Student: The target is a Mesangiospermae MD-2-related lipid-recognition domain-containing protein.

Target sequence: MTFAEKGADYPVKVSGVNMSPYPIERGKPATFDISATTGDQISKGKLVIDVNYFFLHVHHGVYDLCEETSCPVYVGDFVLSHQQTLPSFTPPGSYTLTMQMIGEDGKQLTCITFGFSIGFVPVADN

Starting binder: DRQVLTFPSKGFWALIMAAFLARKTEQYKNGELEGKERAEVKKIIKILEEEGAFDELYRYANA

Computed backbone of the complex, before any changes:
């Protein structure tokens, strides 16, 4: 998947974004994987998630990294994985997700944005 | 094994999407949307109506 960094020279280097299965089907499980490498151990942190549907801002959330998963994240490769079943009322179209990772002193560790598409209702796709 | 961080927790998409869609639907009904936003939300409402999705949506929004 294509992604964009909203700055340069981040301590956490994102190498890829993968969604499986793709195309994503509403009502069935989908996995979002963000592959990255960190040059510094991450002992505490936050994930800031923004979701847009077209130009409409759907959601802004701040999540404690270590409340949701194991910390510390050791120097080296890691995968941030999210598995979710998108509800059937999810409108078809283009979505943009911006993920910001913030370290314990407020330092921005990375900030990426990527898009994904949700297909139209399967009735026409029978 | 490689380091795998699982995030965010279950139910995330359903809750955020239901809240957003319910709010935009009510704003549309109340005449609070204008211009491009009104047009886009109108398209969304039409899709939700055609798919019969409002009952499930409001169950999540009222949870």
């Amino acid at each position: 998947m294509t992604f964009a960094e909203k700055g340069a020279d981040y301590p956490v280097k994102v190498s890829g974004v993968n969604m499986s299965p793709y195309p994503i089907e509403r009502g069935k499980p989908a996995t979002f994987d963000i592959s990255a490498t960190t040059g510094d151990q991450i002992s505490k942190g936050k994930l800031v998630i923004d979701v847009n549907y077209f130009f409409l801002h759907v959601h802004h959330g701040v999540y404690d990294l270590c409340e949701e998963t194991s910390c510390p994240v050791y120097v080296g490769d890691f995968v941030l994985s999210h598995q979710q079943t998108l509800p059937s009322f999810t409108p078809p179209g283009s979505y943009t997700l911006t993920m910001q990772m913030i370290g314990e002193d407020g330092k921005q560790l990375t900030c990426i944005t990527f898009g994904f598409s949700i297909g139209f209702v399967p009735v026409a796709d029978n | 094994d490689r380091q795998v961080l699982t995030f965010p927790s279950k139910g995330f998409w359903a809750l955020i999407m239901a809240a957003f869609l319910a709010r935009k639907t009510e704003q549309y009904k109340n005449g609070e949307l204008e211009g491009k936003e009104r047009a886009e939300v109108k398209k969304i409402i039409k899709i939700l109506e055609e798919e019969g999705a409002f009952d499930e949506l409001y169950r999540y929004a009222n949870a």

All the complexes are models, and the binding outcomes drawn from them are predictions rather than measurements.

What happens with I16N, in the binder's first helix, where the isoleucine rests against target H59?

Tutor: The variant ranks worse, so the starting binder remains the template. N16 forms a hydrogen bond with H59, but this probably does not repay the loss of nonpolar packing and the cost of drawing an amide out of water.

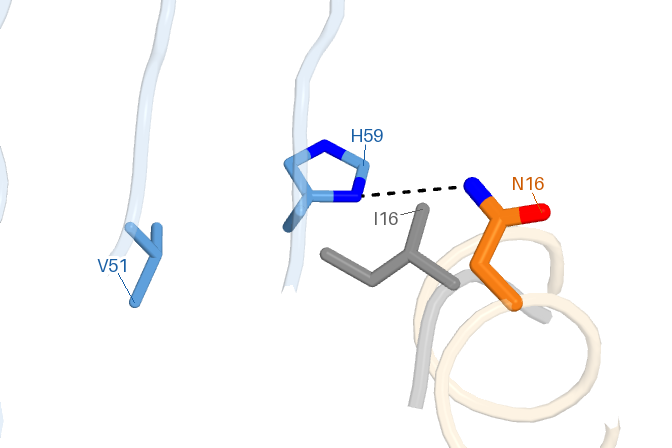
I16N is shown with the old side chain in gray, the new one in orange, and target V51 and H59 in blue. Each close-up shows one of several predicted models, with close polar atoms joined by dashes; the discussion ignores those that don't recur across predictions.

Student: In the second helix, binder I47 touches target P92. What does I47F do?

Tutor: It is expected to enhance affinity, and this variant becomes the template. F47 keeps P92 and also reaches target R26, F89, T90 and P91. The broad ring seems to cover this proline-rich loop well enough to outweigh a lost salt bridge between binder E51 and target R26.

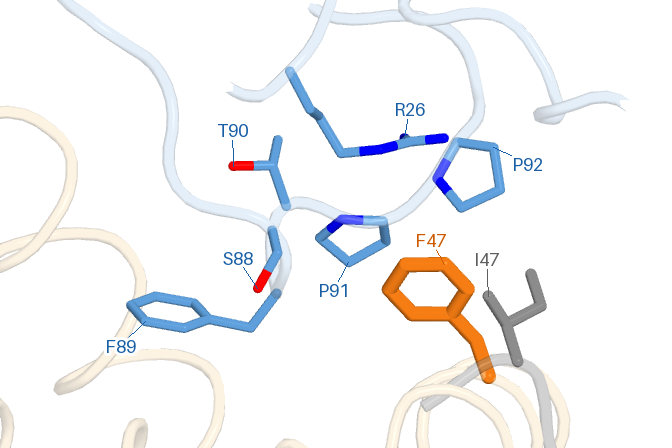
I47F is shown beside target R26 and the loop from S88 to P92.

Student: What about Q3F/W13Y? Q3, on the binder's strand, contacts target V73, Y74 and F78 and hydrogen-bonds to the backbone of Y74, D77 and V79. W13, in the first helix, sits among target V51, Q84, L86, P87, Y95 and F116 and hydrogen-bonds to T90.

Tutor: The pair ranks far worse, and the binder can no longer be placed reliably. Phenylalanine lacks glutamine's hydrogen-bonding amide, and tyrosine is smaller than tryptophan. Either could matter, and this variant cannot separate them.

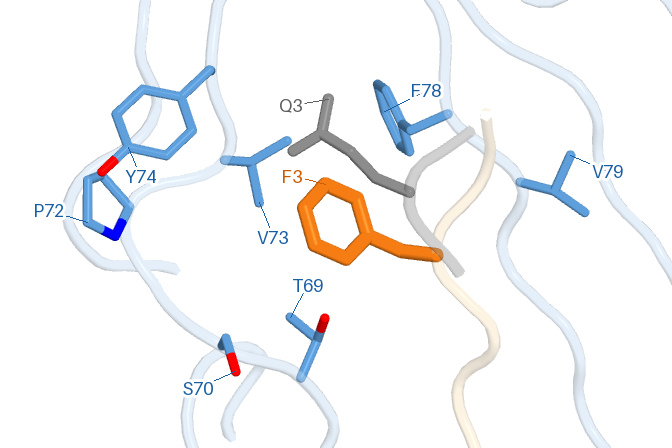
Q3F is shown near target V73, Y74, F78 and V79.

Student: Binder F47 now covers target R26 and F89 through P92. How does F47V fare?

Tutor: The modelled interface deteriorates, so F47 stays. Valine only grazes P92. With phenylalanine ahead of both isoleucine and valine, this position appears to reward a side chain large enough to span the loop.

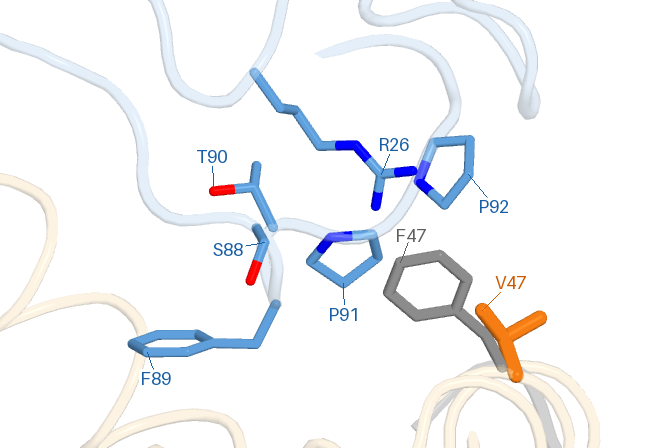
F47V is shown with target R26 and S88 through P92.

Student: G11Y/L15N changes a binder loop glycine that brushes target Q84 and a first-helix leucine with no consistent target contact. What is predicted?

Tutor: The ranking is essentially unchanged, and the template is kept. Y11 still only brushes Q84, and N15 finds no steady partner. Extra bulk or polarity presumably counts for little when the side chains hardly engage the target.

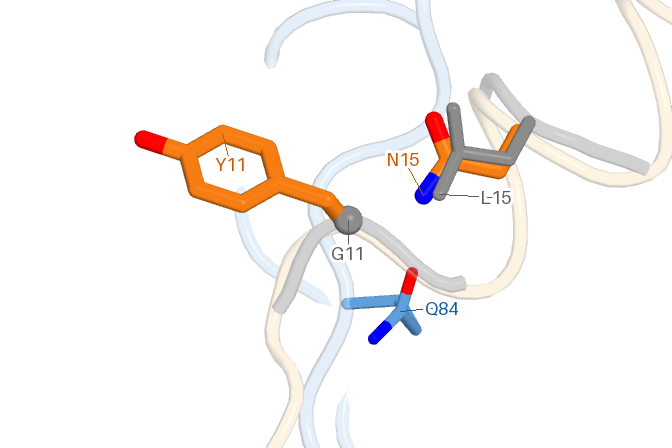
G11Y/L15N is shown with target Q84.

Student: And T6S, on the binder's strand? The threonine has only glancing contact with target E68, T69 and S81.

Tutor: Predicted affinity stays about level, so T6 remains. Serine makes the same faint contacts, suggesting that threonine's extra methyl group does little here.

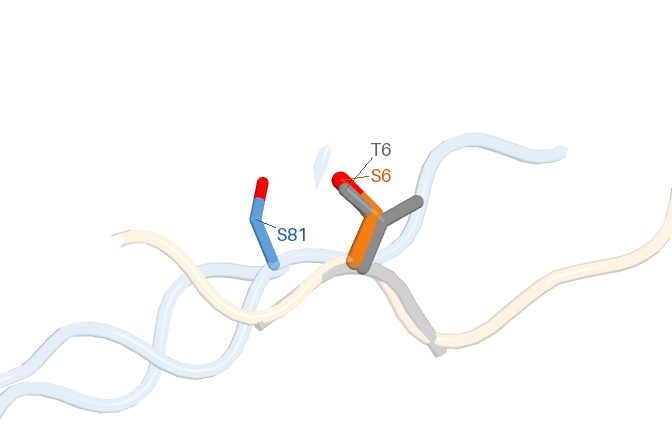
T6S is shown next to target S81.

Student: How about W13Q/E51N? Binder W13 occupies the pocket lined by target V51, L86, Y95 and F116, while E51, in the second helix, just reaches target S88.

Tutor: This is predicted to destabilize the complex severely, leaving no dependable binding arrangement. Replacing a large aromatic ring with a polar amide in a mostly hydrophobic pocket is the likelier cause, although a contribution from E51N cannot be excluded.

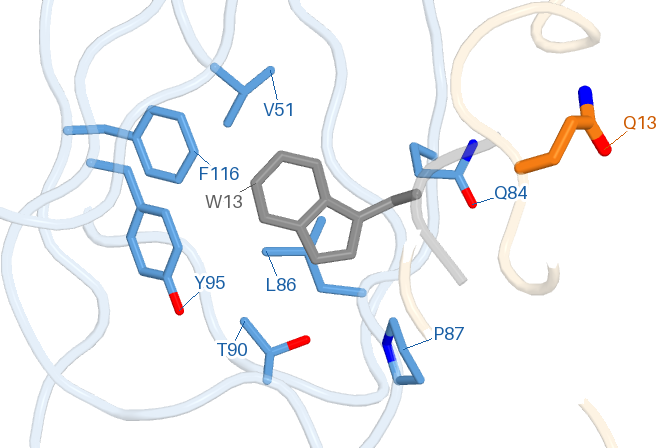
W13Q, overlaid on the template's pose, is shown among target V51, L86, T90, Y95 and F116.

Student: F20, in the binder's first helix, lies across target L56, H57 and V58. What follows from F20K?

Tutor: Affinity is expected to fall sharply, and the binder's position becomes uncertain. That target strand offers a largely nonpolar surface. Lysine probably covers it poorly and brings a charge that is costly to bury.

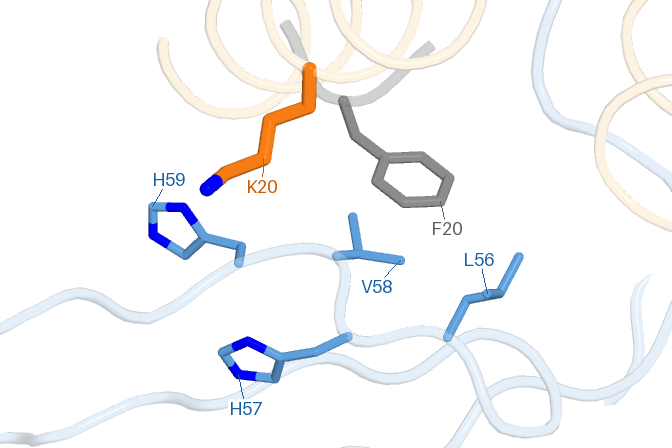
F20K, overlaid on the template's pose, is shown against target L56 through H59.

Student: What does Q3F do alone, given the glutamine's hydrogen bonds to the target backbone at Y74 and D77?

Tutor: It ranks far worse, with no trustworthy placement of the binder. Q3F is therefore damaging by itself, which leaves the effect of W13Y unresolved. The glutamine amide likely helps fasten the binder's strand alongside the target's, and a phenyl ring cannot supply those bonds.

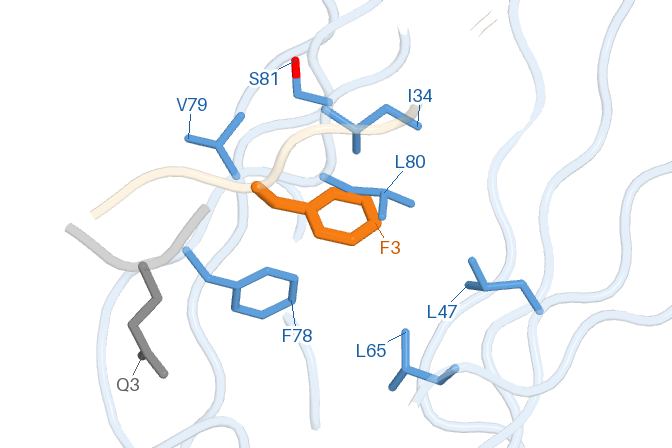
Q3F, overlaid on the template's pose, is shown with target L47, L65 and F78 through S81.

Student: Binder F12, early in the first helix, leans on target H59 and Y63. How does F12S compare?

Tutor: It ranks about the same, and the template keeps F12. Serine gives up both contacts and merely skims target Q84. The contacts do not explain why losing that packing costs so little.

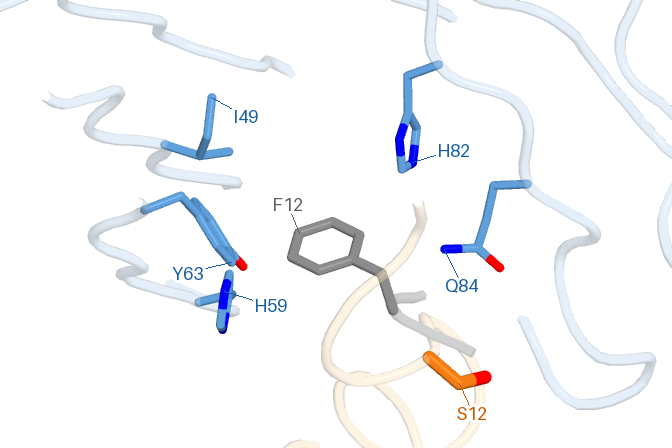
F12S is shown with target H59, Y63, H82 and Q84.

Student: E40L/L48I alters the binder's second helix, where E40 meets target F55 and L56, and L48 meets target F89. What is the result?

Tutor: The modelled interface improves, and both substitutions enter the template. L40 retains F55 and L56 and adds target Y53 and F54, while I48 stays on F89. Binder E37 also gains contact with target F55, and binder I44 with target P91. Leucine plausibly suits this aromatic patch better than a charged glutamate does, but neither substitution is assessed alone.

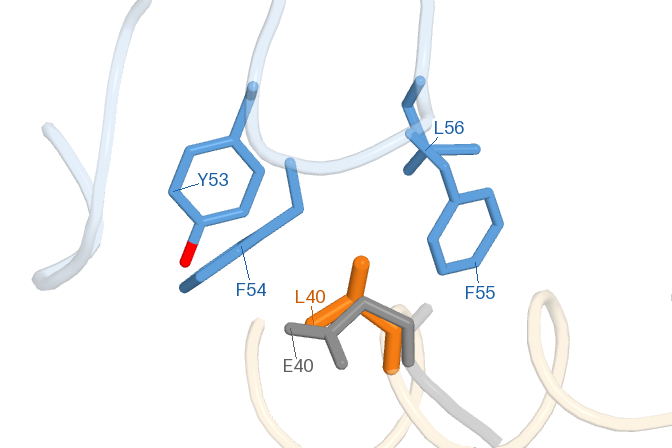
E40L is shown against target Y53, F54, F55 and L56.

Student: In the binder loop after the strand, P8 touches target E68, and G11 now has no steady partner. What about P8K/G11N?

Tutor: The pair is predicted to stabilize the complex and is carried forward. K8 still contacts E68, forms a main-chain hydrogen bond with it, and also bonds to the backbone of target E67. N11 only grazes target Q84. Nearby, a backbone hydrogen bond to target H82 passes from binder F7 to S9. Replacing proline frees a backbone NH and may let the loop settle closer, though the credit belongs to the pair.

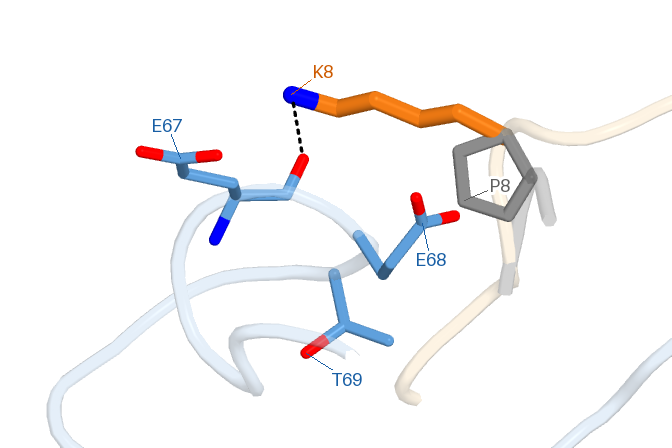
P8K is shown beside target E67, E68 and T69.

Student: Binder A18, in the first helix, sits against target F89. What happens with A18Y?

Tutor: The modelled interface deteriorates markedly. Tyrosine still touches F89, but binder I48 loses its contact with that ring. Side chains from all three binder helices surround F89, so a bulky residue at position 18 probably crowds the space it occupies.

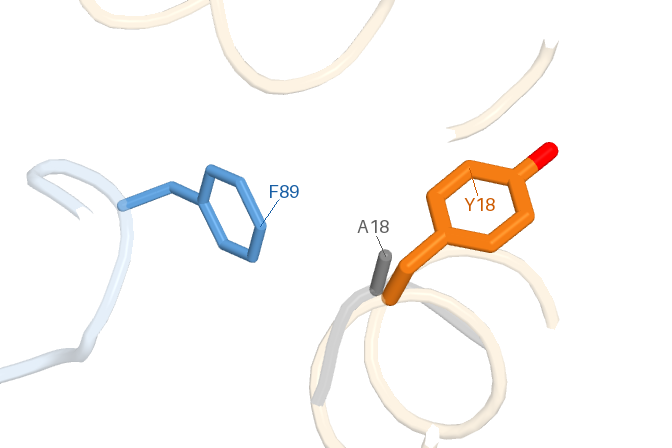
A18Y is shown with target F89.

Student: L57, in the binder's third helix, also contacts target F89. Does L57V change anything?

Tutor: Expected affinity hardly moves, and L57 is retained. Valine still reaches F89, although binder I48 and A53 lose touch with it and binder E56 loses its hydrogen bond to target S88. New contacts with target V79 and H57 may offset this.

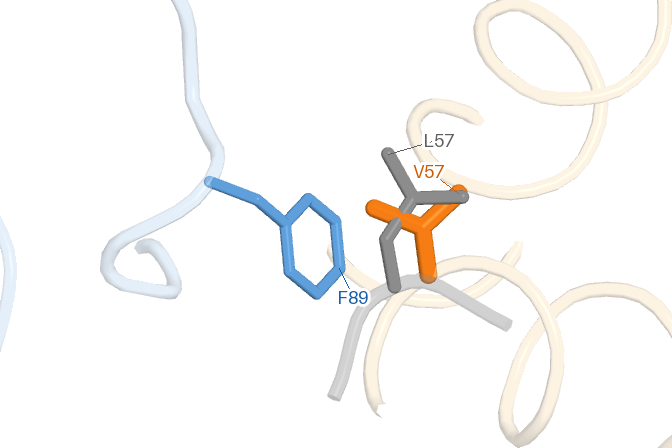
L57V is shown next to target F89.

Student: What if both of those neighbours of target F89 change, in A18G/L57M?

Tutor: The variant ranks level with the template, which stays as it is. G18 has only faint contact with F89, while M57 lies against it. Flexible, nonpolar methionine may fill in for leucine, and position 18 seems to tolerate shrinking better than growing, at least in this pairing.

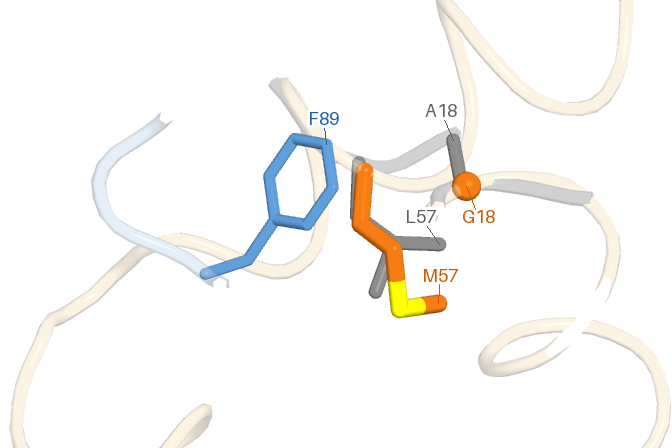
A18G/L57M is shown around target F89.

Student: How does W13K/E51M do? Binder W13 fills its pocket and hydrogen-bonds to target T90 and Q84, and binder E51 lightly touches target S88.

Tutor: It is expected to reduce affinity. K13 leaves the pocket and only brushes target Y63. M51 meets target V121 and binder L15 meets target F32, both outside the template's site, which suggests that the binder shifts. A charged lysine is probably a poor replacement for the buried ring, though the two substitutions' effects remain entangled.

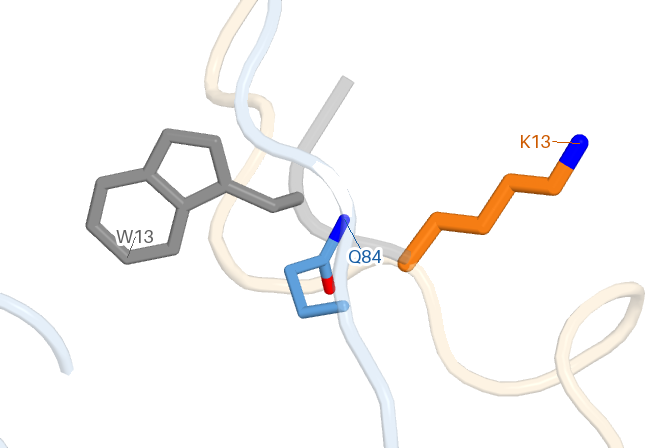
W13K is shown near target Q84, with the template overlaid on the variant's pose.

Student: Binder Y60, in the third helix, rests on target F89. What does Y60E do?

Tutor: It is predicted to destabilize the complex. E60 still contacts F89, but a carboxylate is likely a poorer partner for that ring than another aromatic group. Binder S9 and K10 also lose backbone hydrogen bonds to target Q84, for no evident reason.

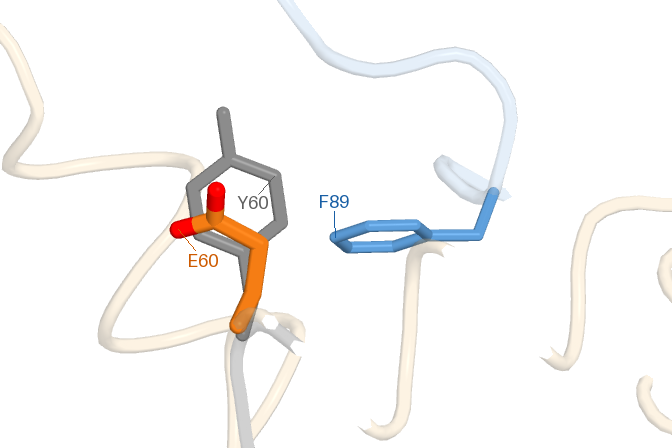
Y60E is shown beside target F89.

Student: And K10N/L57T? In the binder's loop, K10 hydrogen-bonds through its backbone to target Q84, while binder L57 lies against target F89.

Tutor: This variant ranks far worse. N10 and T57 keep only marginal contact with those partners, and binder F7 and F12 lose contact with target T69 and H82, respectively. Since similarly sized valine is tolerated at position 57, threonine's polarity may be the problem, but a disturbed loop around N10 could also contribute.

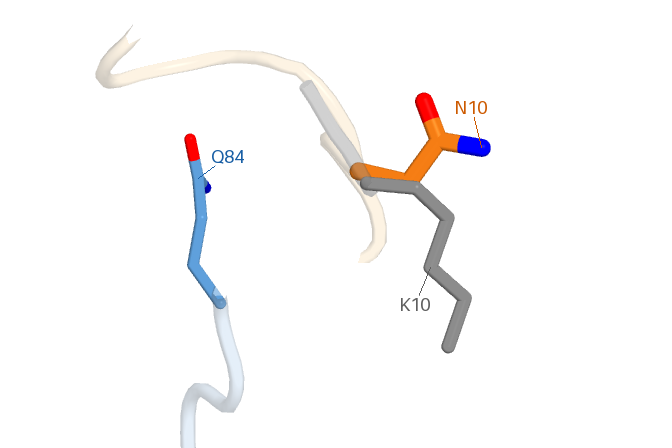
K10N is shown with target Q84.

Student: Which design comes out best overall?

Tutor: The template carrying P8K/G11N/E40L/I47F/L48I. It ranks far better than the start, and its interface is predicted with confidence.

Its sequence is: DRQVLTFKSKNFWALIMAAFLARKTEQYKNGELEGKERALVKKIIKFIEEEGAFDELYRYANA

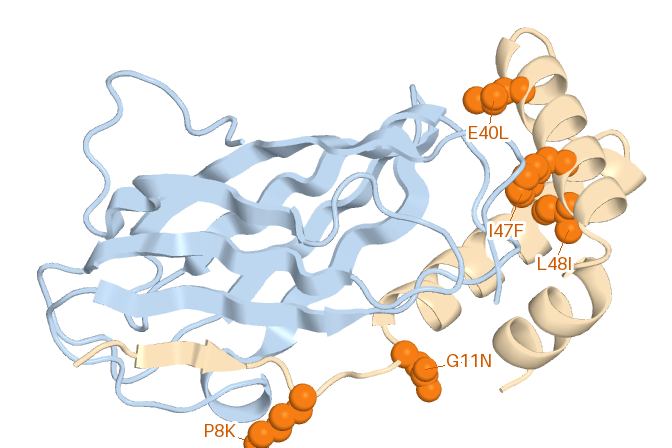
The whole final complex is shown with the target in pale blue, the binder in pale orange, and the side chains that differ from the start as orange spheres.

Student: What does this target want from a binder?

Tutor: The predictions favor a short binder strand paired with target V79 and S81, with glutamine at position 3 to hydrogen-bond to the target backbone and nonpolar L5 and F7 alongside. In the following loop, they prefer K8 and N11 together to proline and glycine.

On the helices, they favor large hydrophobic side chains: binder F20 on target L56 and V58, binder F47 across the target's F89 to P92 loop, and binder L40, introduced with I48, on target Y53 through L56. Binder W13 appears to anchor the pocket by target Y95 and F116, though that evidence comes from paired substitutions. Target F89 is best surrounded by a small residue at binder position 18, nonpolar ones at 48 and 57, and an aromatic at 60.

Binder positions 6, 12 and 15 look more forgiving. The predictions argue against phenylalanine at 3, bulk at 18, a small side chain at 47, and polar or charged replacements at 16, 20, 60 and probably 13.